An arginine on a helix near the C-terminus marked one edge of the binding site on a glyoxalase-like domain protein from Streptomyces. The site also took in a partly hydrophobic strand and a proline-containing loop. All structures and outcomes below came from computational assessment of the interface, and none was measured experimentally.

Target sequence: MTILKTYARLWADDLDRALPLLEQLTGEQPHLRVTFHAVGLGAIGDFLVIAGPAEERAKYSHASATVVVDDLDALQATLESADATINTPATDGPTGRFLYARHADGAGVEYVEWNAELVRRLIHA

Starting antibody Fv: VH: QVQLQESGPGLVKPSQTLSLTCSFSGFSLTIRNEAVGWIRQPSGKGLEWLAYIFYDGDGDYNPSLKSRLTISKDTSKNQVSLKITSVTAADTAVYFCARRNLLILDYWGQGTLVTVSS VL: DIQMTQSTSSLSASVGDRVTITCRASQRIRNYLAWYQQKPGKAVKLLIYYASYLQSGVPSRFSGSGSGTDYTLTISSLQQEDFATYFCQQSYSGPWTFGQGTKLEIK

Predicted starting complex, target first:
């Protein structure tokens, strides 16, 4: 099991308003921009912006990071052996499988196994 | 508003090269998860994915047709082009361009018919 | 390559009916499946992505379901404008492949 990418999460009302500063700070363009349920997701550098109405984005505020891994099942086993709680079980989503965990120390993290084509295009490009 | 429109020659003779152009608006093909792709549909048959091209010019091709396909873009004109070499009657189809957003084709053109005939 | 099969090529129904269109993959595709609506002379329209997520602007009478290899598109109350051909498409593995289509005819 390997960690492929780690994103710091940021929350905003609107992607178009949030991304320009991050483009300036990172010197990059977003490499991912999608809609998921009622929120927009924008990835740029090592940031993941979650944008939308306050009540919709609040559903994601319990986790501070999104971590892309190559094997979500192996990751879950490691987390459980370290006394982490799986708050959201492995769930299929448009980019791949994801889960939410709370580490024994209280840290909340989304772990995701992206579709292999997306890993090639967005991470290994 | 995202829009795409195909243009092509209508009629092409066997063994020639078929050239197609997709003109699009409402996006600029500047984000890694965006691509423009080509799909075709022979009369009375299903859809067949051909190729797509990303913002950086990297292309991905249907392996069964890869040796005959070339996809390219002109970002300044918001255009993507597809060439198919050595055409035969089997290449007669309606050709669509579409925007790929991650793993879906969320906006399509109306299609353009290309007939390969002597 | 992953084969997508829509076993019904044509289906007749009346306005107001509940219609179900099926699609089967030759292997598991983990919900990487979309449904499209095609009308003659018009741009193809995305209806459903990731098996069950409704595309923005698509009427709520459309829904998708299924998992593994078996997937369905449901129209809960058929309208006259729903006369069209419907295609499924997998995006789990390249090359991306489509079902052959189901033509929905309204009487």
């Amino acid at each position: 099991m390997t960690i492929l990418k780690t994103y710091a999460r940021l929350w905003a009302d609107d992607l178009d308003r949030a991304l320009p500063l991050l483009e300036q700070l990172t010197g990059e363009q977003p490499h991912l921009r999608v809609t998921f349920h009622a929120v927009g997701l924008g990835a740029i550098g090592d940031f993941l912006v979650i944008a939308g109405p306050a009540e919709e984005r609040a559903k994601y505020s319990h986790a501070s990071a999104t971590v892309v891994v190559d094997d979500l099942d192996a990751l879950q086993a490691t987390l459980e052996s370290a006394d982490a709680t799986i708050n959201t079980p492995a769930t299929d989503g448009p980019t791949g499988r994801f889960l939410y965990a709370r580490h024994a120390d209280g840290a909340g993290v989304e772990y995701v196994e992206w579709n292999a084509e997306l890993v090639r295009r967005l991470i290994h490009a | 508003q995202v829009q795409l429109q195909e243009s092509g020659p209508g009629l092409v003779k066997p063994s020639q090269t078929l050239s197609l152009t997709c003109s699009f608006s409402g996006f600029s093909l500047t984000i890694r998860n965006e691509a423009v792709g080509w799909i075709r549909q022979p009369s009375g048959k299903g859809l067949e994915w051909l190729a797509y091209i990303f913002y950086d010019g990297d292309g991905d091709y249907n392996p069964s047709l890869k040796s005959r396909l070339t996809i390219s873009k002109d970002t300044s004109k918001n255009q993507v082009s597809l060439k198919i070499t050595s055409v035969t009657a089997a290449d007669t189809a309606v050709y669509f361009c579409a925007r790929r957003n991650l793993l879906i084709l969320d906006y399509w053109g109306q299609g353009t018919l290309v007939t390969v005939s002597s | 390559d992953i084969q997508m099969t829509q076993s019904t090529s044509s289906l007749s129904a009346s306005v107001g009916d509940r219609v179900t269109i099926t699609c089967r993959a030759s292997q598991r595709i983990r919900n990487y499946l979309a449904w499209y609506q095609q009308k003659p002379g018009k741009a193809v329209k995305l209806l459903i992505y990731y098996a069950s997520y409704l595309q923005s602007g698509v009427p709520s009478r459309f829904s998708g379901s299924g998992s593994g290899t078996d997937y369905t598109l449901t129209i809960s109350s058929l309208q006259q404008e729903d006369f069209a051909t419907y295609f499924c498409q997998q995006s789990y593995s390249g090359p991306w492949t489509f079902g052959q289509g189901t033509k929905l005819e309204i009487k």

Heavy- and light-chain residues carry the prefixes H: and L:, numbered sequentially along each chain, and unprefixed residues belong to the target. Initially, CDR-H1 lay along His31–Arg33, CDR-H2 faced Arg121, CDR-H3 reached Val34 and Leu118, and the light chain covered Asp92–Pro94. Each round modified the best design so far, called the parent sequence.

Round 1 tested H:Phe54Arg, and the verdict was a large predicted loss. The CDR-H2 phenylalanine had rested against Arg121, whereas the variant could not be placed reliably on the target. Replacing an aromatic face with a positive charge probably introduced repulsion.

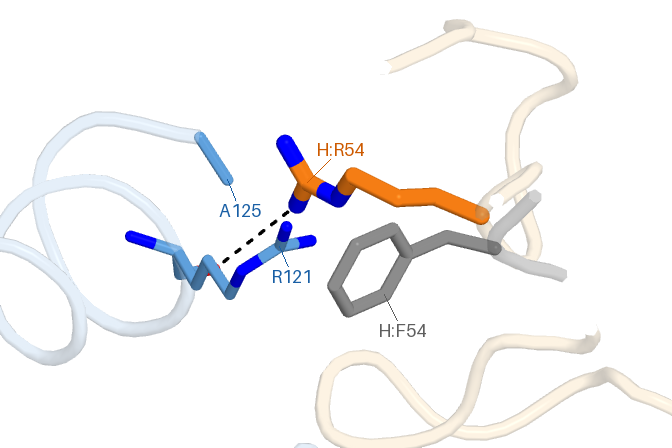
H:Phe54Arg beside Arg121 and Ala125, with the old side chain gray, the new one orange and target residues blue. Here and below, any dashes link polar atoms that lie close in one sampled model; the text counts only contacts that most of the models share.

In round 2, H:Leu103Phe was expected to improve binding, and it was carried forward. This CDR-H3 position exchanged contacts with Asn115 and Leu118 for packing against Pro94, and L:Tyr32 gained a hydrogen bond to the Pro94 backbone. Aromatic rings pair well with proline, which may explain the gain.

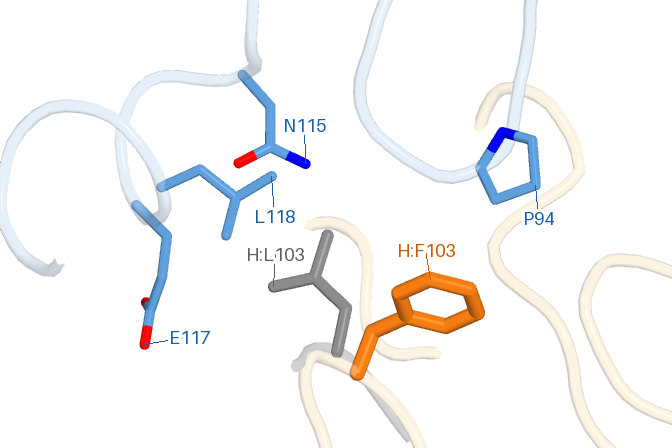
H:Leu103Phe with Pro94, Asn115, Glu117 and Leu118.

The round 3 pair, H:Leu102Val/L:Arg30Tyr, underperformed the parent sequence in prediction. The CDR-H3 leucine had spanned Leu32, Val34 and Leu118, but the shorter valine reached only Val34. In CDR-L1, tyrosine gave up the salt bridge to Asp92 and found no lasting partner. Either loss could have been responsible.

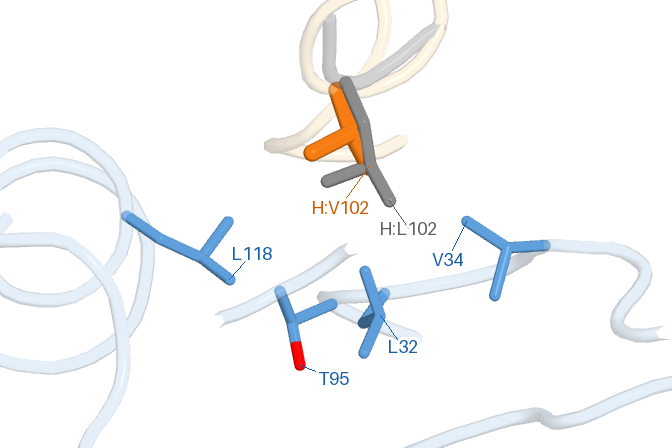
H:Leu102Val with Leu32, Val34, Thr95 and Leu118.

Round 4 assessed H:Arg32Asp/H:Leu102Tyr and returned a large computed loss. The arginine had contacted His31 and Leu122, and the leucine had occupied the hydrophobic patch, but the variant yielded no dependable binding geometry. Tyrosine may have crowded the patch, or aspartate may have suited a packing role poorly.

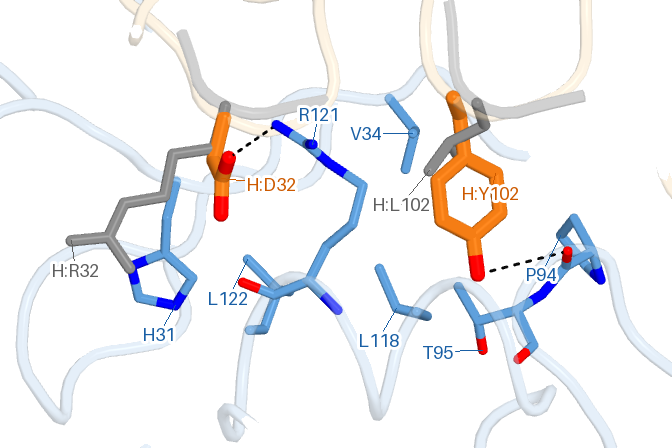
H:Arg32Asp/H:Leu102Tyr with His31, Val34, Leu118 and Leu122.

In round 5, H:Arg32Thr was expected to weaken binding. Threonine at this CDR-H1 position kept the His31 and Leu122 contacts and added a hydrogen bond to the His31 backbone. However, H:Ile31 lost Leu32 and L:Tyr32 lost its bond to Pro94, suggesting that costs elsewhere outweighed the local gain.

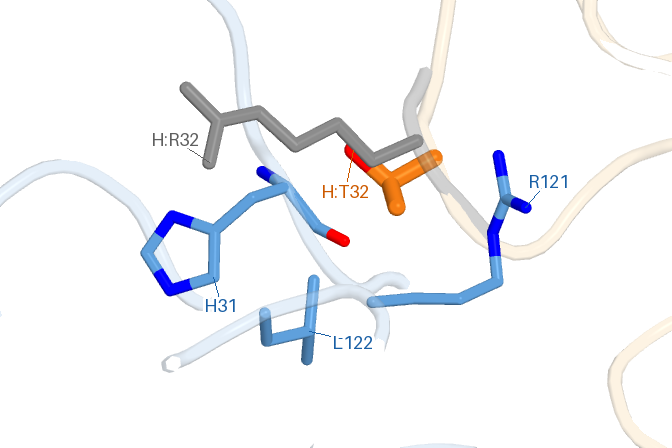
H:Arg32Thr with His31, Arg121 and Leu122.

The round 6 pair, H:Thr30Ile/H:Asn33Ser, outperformed the parent sequence in the model and replaced it. Threonine had only grazed Gln29 and Pro30, whereas isoleucine packed against Gln29. Serine preserved the Leu32 contact, and a hydrogen bond to the Arg33 backbone gave way to a main-chain pairing with His31. CDR-H1 plausibly fitted the strand more closely, although neither change was tested alone.

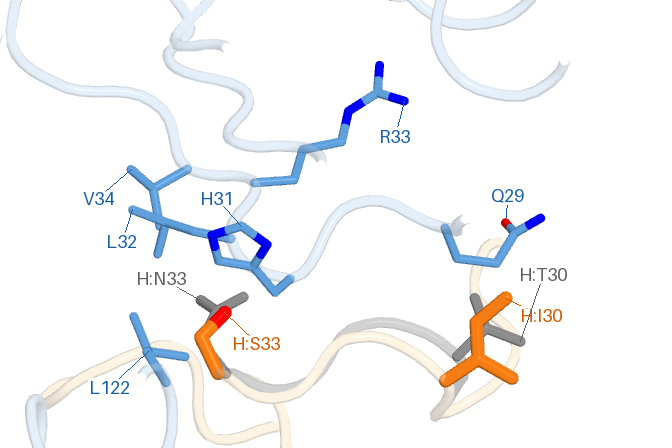
H:Thr30Ile/H:Asn33Ser with Gln29, His31, Leu32 and Arg33.

Round 7 examined H:Ile31Leu, with a predicted loss as the verdict. Isoleucine had lain across Pro30, His31 and Leu32, while leucine touched Pro30 and Arg33. As the two are isomers, the position of the branch appeared to matter more than hydrophobicity alone.

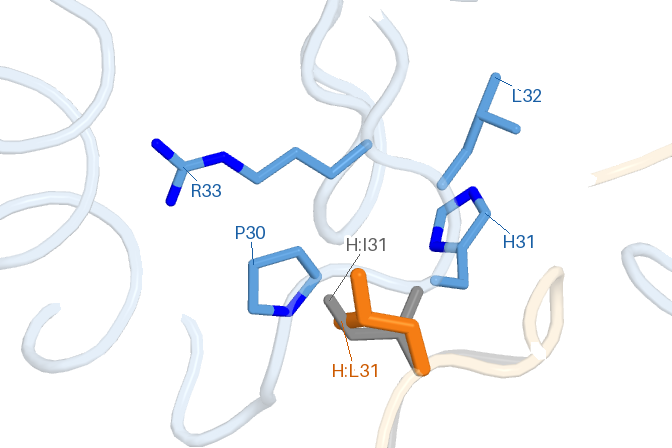
H:Ile31Leu with Pro30, His31, Leu32 and Arg33.

In round 8, H:Leu102Gln/L:Tyr50Leu was expected to reduce affinity. Glutamine retained Val34 and Leu118 but lost Leu32, placing a polar amide on a nonpolar surface. In CDR-L2, leucine still touched Gly93 but lacked the tyrosine's hydrogen bond to that backbone and its packing against Pro94. New heavy-chain bonds to His31 and Arg121 apparently did not compensate.

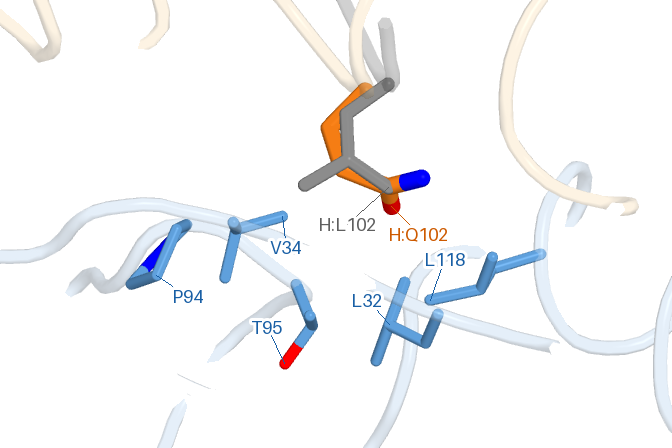
H:Leu102Gln with Leu32, Val34, Pro94 and Leu118.

The round 9 change, H:Ser33Phe, fell below the parent sequence in prediction. Phenylalanine still contacted Leu32, but the main-chain hydrogen bond with His31 disappeared. The bulky ring probably held CDR-H1 away from the strand.

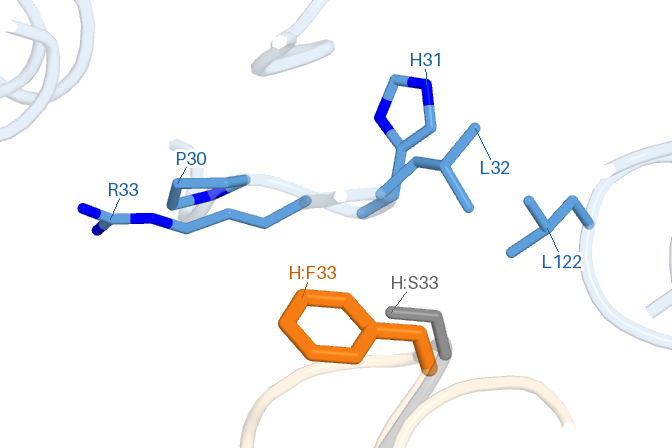
H:Ser33Phe with His31, Leu32, Arg33 and Leu122.

Round 10 tested H:Asn101Asp, and the computed verdict was a loss. The CDR-H3 asparagine had hydrogen-bonded to the Arg33 backbone, while aspartate merely brushed Arg33 and Val34. This suggested a need for the amide's hydrogen-bond donor, which a carboxylate lacks.

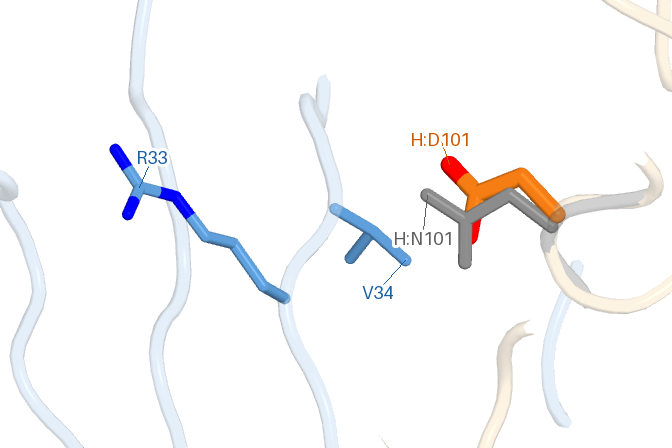
H:Asn101Asp with Arg33 and Val34.

In round 11, H:Phe54Tyr was expected to strengthen binding, and it entered the parent sequence. The ring stayed against Arg121, which gained a salt bridge with H:Asp56 and a backbone hydrogen bond with H:Arg32. Unlike the arginine of round 1, tyrosine preserved an aromatic face suited to a cation. No bond from its hydroxyl was identified, so the benefit may have been indirect.

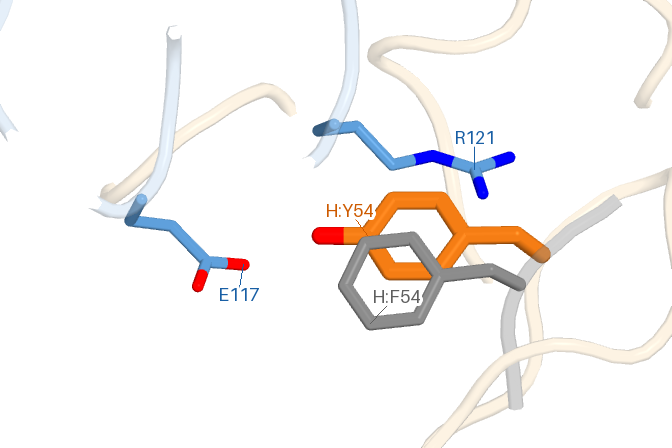
H:Phe54Tyr with Glu117 and Arg121.

The round 12 set, H:Ser33Trp/H:Tyr54Arg/L:Arg30Trp, was predicted to fall far below the parent sequence. The original residues had supplied the His31 pairing, the Arg121 packing and the Asp92 salt bridge, and no credible complex emerged without them. Individual effects could not be separated, but the result agreed with the earlier penalties for H:Ser33Phe and H:Phe54Arg.

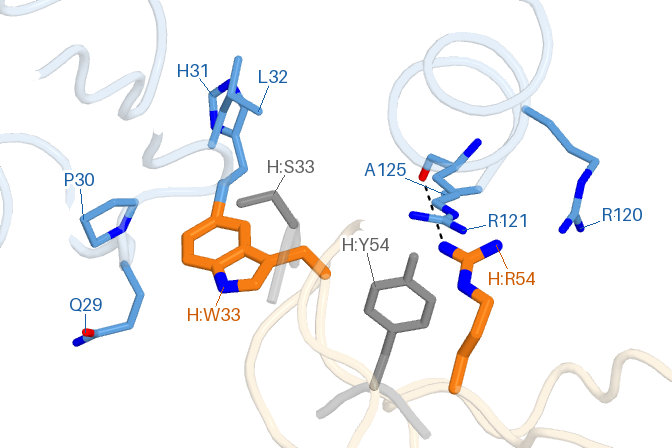
H:Ser33Trp/H:Tyr54Arg with His31, Leu32, Arg120 and Arg121.

Round 13 assessed L:Tyr32Thr and returned a predicted loss. This CDR-L1 tyrosine had packed against Pro94 and hydrogen-bonded to its backbone and to Asn115. Threonine, presumably too short despite its hydroxyl, made no persistent contact, and L:Tyr49 also lost its bond to the Thr35 backbone.

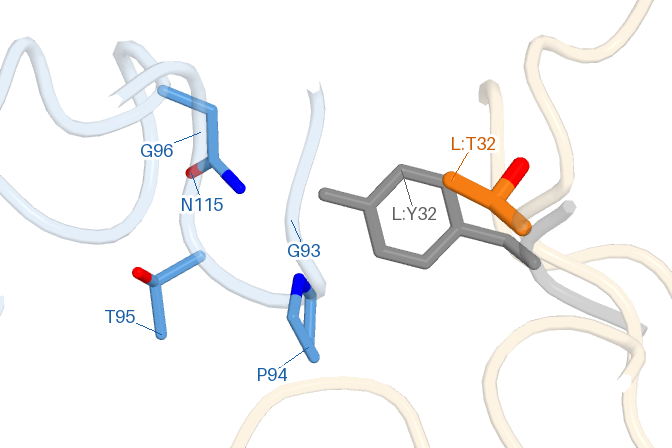
L:Tyr32Thr with Gly93–Gly96 and Asn115.

In round 14, L:Ser52Lys was expected to weaken binding. Neither residue at this CDR-L2 position engaged the target consistently, so direct contacts did not explain the result. An indirect shift was possible, since L:Tyr49 lost Phe36 and L:Tyr53 traded Pro94 for Phe36.

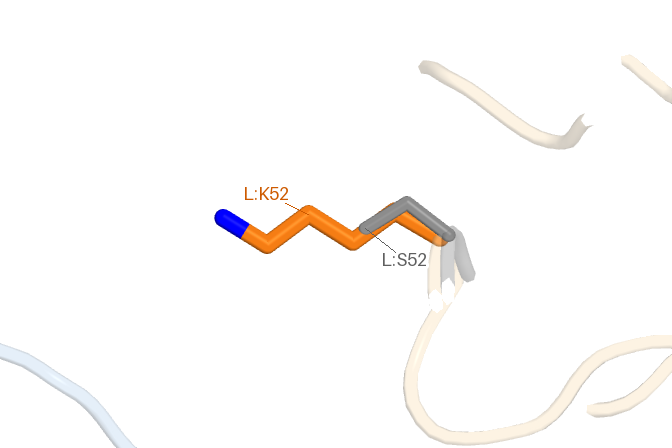
L:Ser52Lys, with no target residue near enough to be drawn.

The round 15 combination, L:Tyr32Thr/L:Ser52Lys, also trailed the parent sequence in the model. The tyrosine's contacts with Pro94 and Asn115 were again lost, and lysine found no partner. L:Tyr49 released Thr35 and L:Tyr53 left Pro94, so neither change appeared to rescue the other.

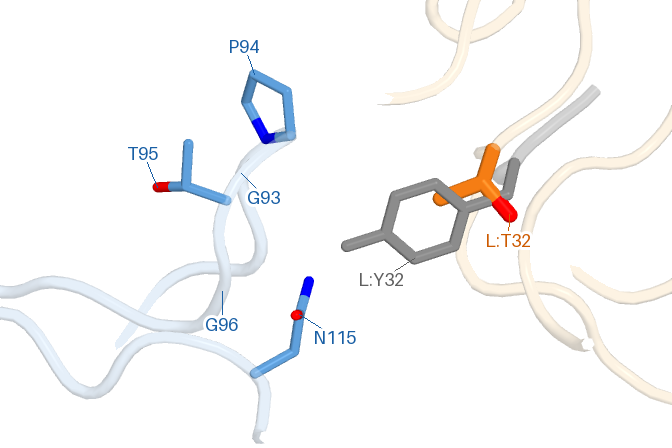
L:Tyr32Thr beside Pro94, Thr95 and Asn115.

Round 16 examined L:Ile29Thr, and the verdict was a computed loss. This CDR-L1 position had no stable target contact before or after. H:Phe103 nevertheless moved from Pro94 to Asn115 and Glu117, and L:Tyr49 lost Phe36. The isoleucine may have supported the loop from within, though the contacts did not establish this.

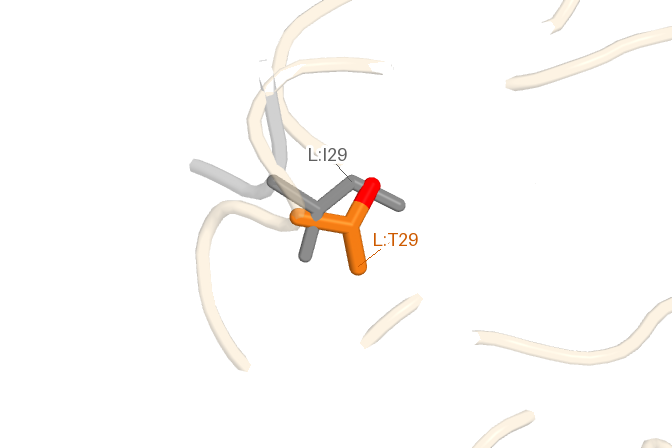
L:Ile29Thr, with no target residue within drawing range.

In round 17, H:Glu34Gln/H:Gly57Asp/L:Ser93Asp was expected to improve binding, and all three changes were kept. Glutamate had scarcely reached Arg33, whereas glutamine, which can donate a hydrogen bond, bonded to its backbone. H:Ser33 also gained a bond to the His31 backbone. The new aspartates in CDR-H2 and CDR-L3 made no sustained contact. The visible gains thus lay in CDR-H1, but no variant isolated their cause.

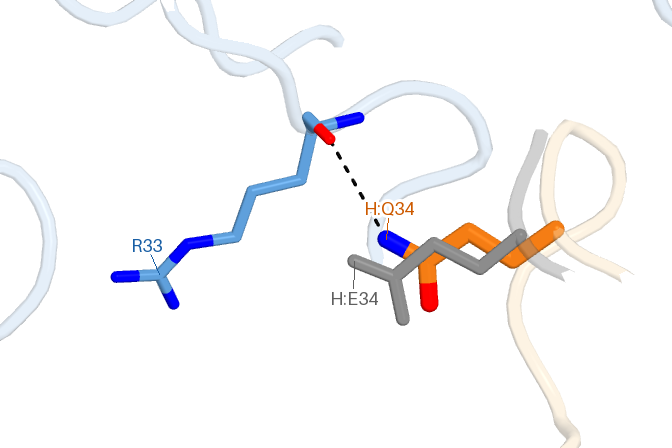
H:Glu34Gln with Arg33.

The round 17 design was the best overall, with a confidently modelled interface and a predicted standing far above the start. It carried H:Thr30Ile/H:Asn33Ser/H:Glu34Gln/H:Phe54Tyr/H:Gly57Asp/H:Leu103Phe/L:Ser93Asp.

Final sequence: VH: QVQLQESGPGLVKPSQTLSLTCSFSGFSLIIRSQAVGWIRQPSGKGLEWLAYIYYDDDGDYNPSLKSRLTISKDTSKNQVSLKITSVTAADTAVYFCARRNLFILDYWGQGTLVTVSS VL: DIQMTQSTSSLSASVGDRVTITCRASQRIRNYLAWYQQKPGKAVKLLIYYASYLQSGVPSRFSGSGSGTDYTLTISSLQQEDFATYFCQQSYDGPWTFGQGTKLEIK

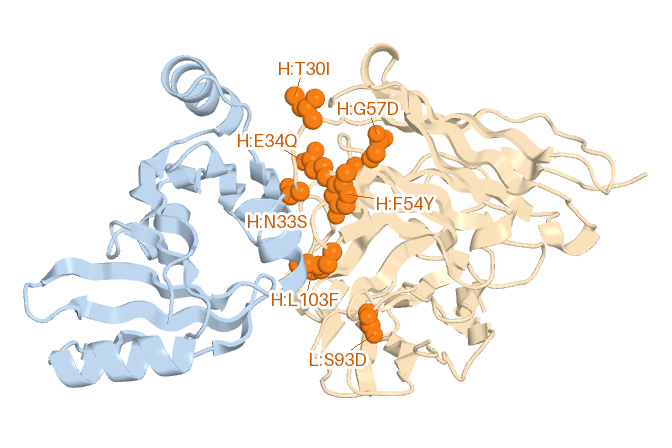
The final complex, with the target pale blue, the binder pale orange and side chains that differ from the start as orange spheres.

Along Gln29–Val34, the predictions favored close packing combined with hydrogen bonds to the target backbone. H:Ile30 and H:Ile31 provided branched nonpolar side chains, H:Arg32 lay against His31, the small H:Ser33 allowed main-chain pairing, and the neutral amides H:Gln34 and H:Asn101 engaged Arg33. The patch formed by Leu32, Val34, Phe36 and Leu118 appeared to suit H:Leu102, although its replacements were tested only alongside other changes.

At the helix, the favored design set the aromatic H:Tyr54 and the acidic H:Asp56 and H:Asp58 against Arg121, with H:Arg100 opposite Glu117. Around Pro94, it used the aromatic residues H:Phe103, L:Tyr32, L:Tyr50 and L:Tyr53, flanked by L:Tyr49 on Phe36 and L:Arg30 paired with Asp92. The predictions argued against a positive charge in place of the ring on Arg121, bulk at H:Ser33, a carboxylate at H:Asn101 and a short side chain at L:Tyr32. They also counselled caution at L:Ile29 and L:Ser52, where changes were costly even without direct target contact.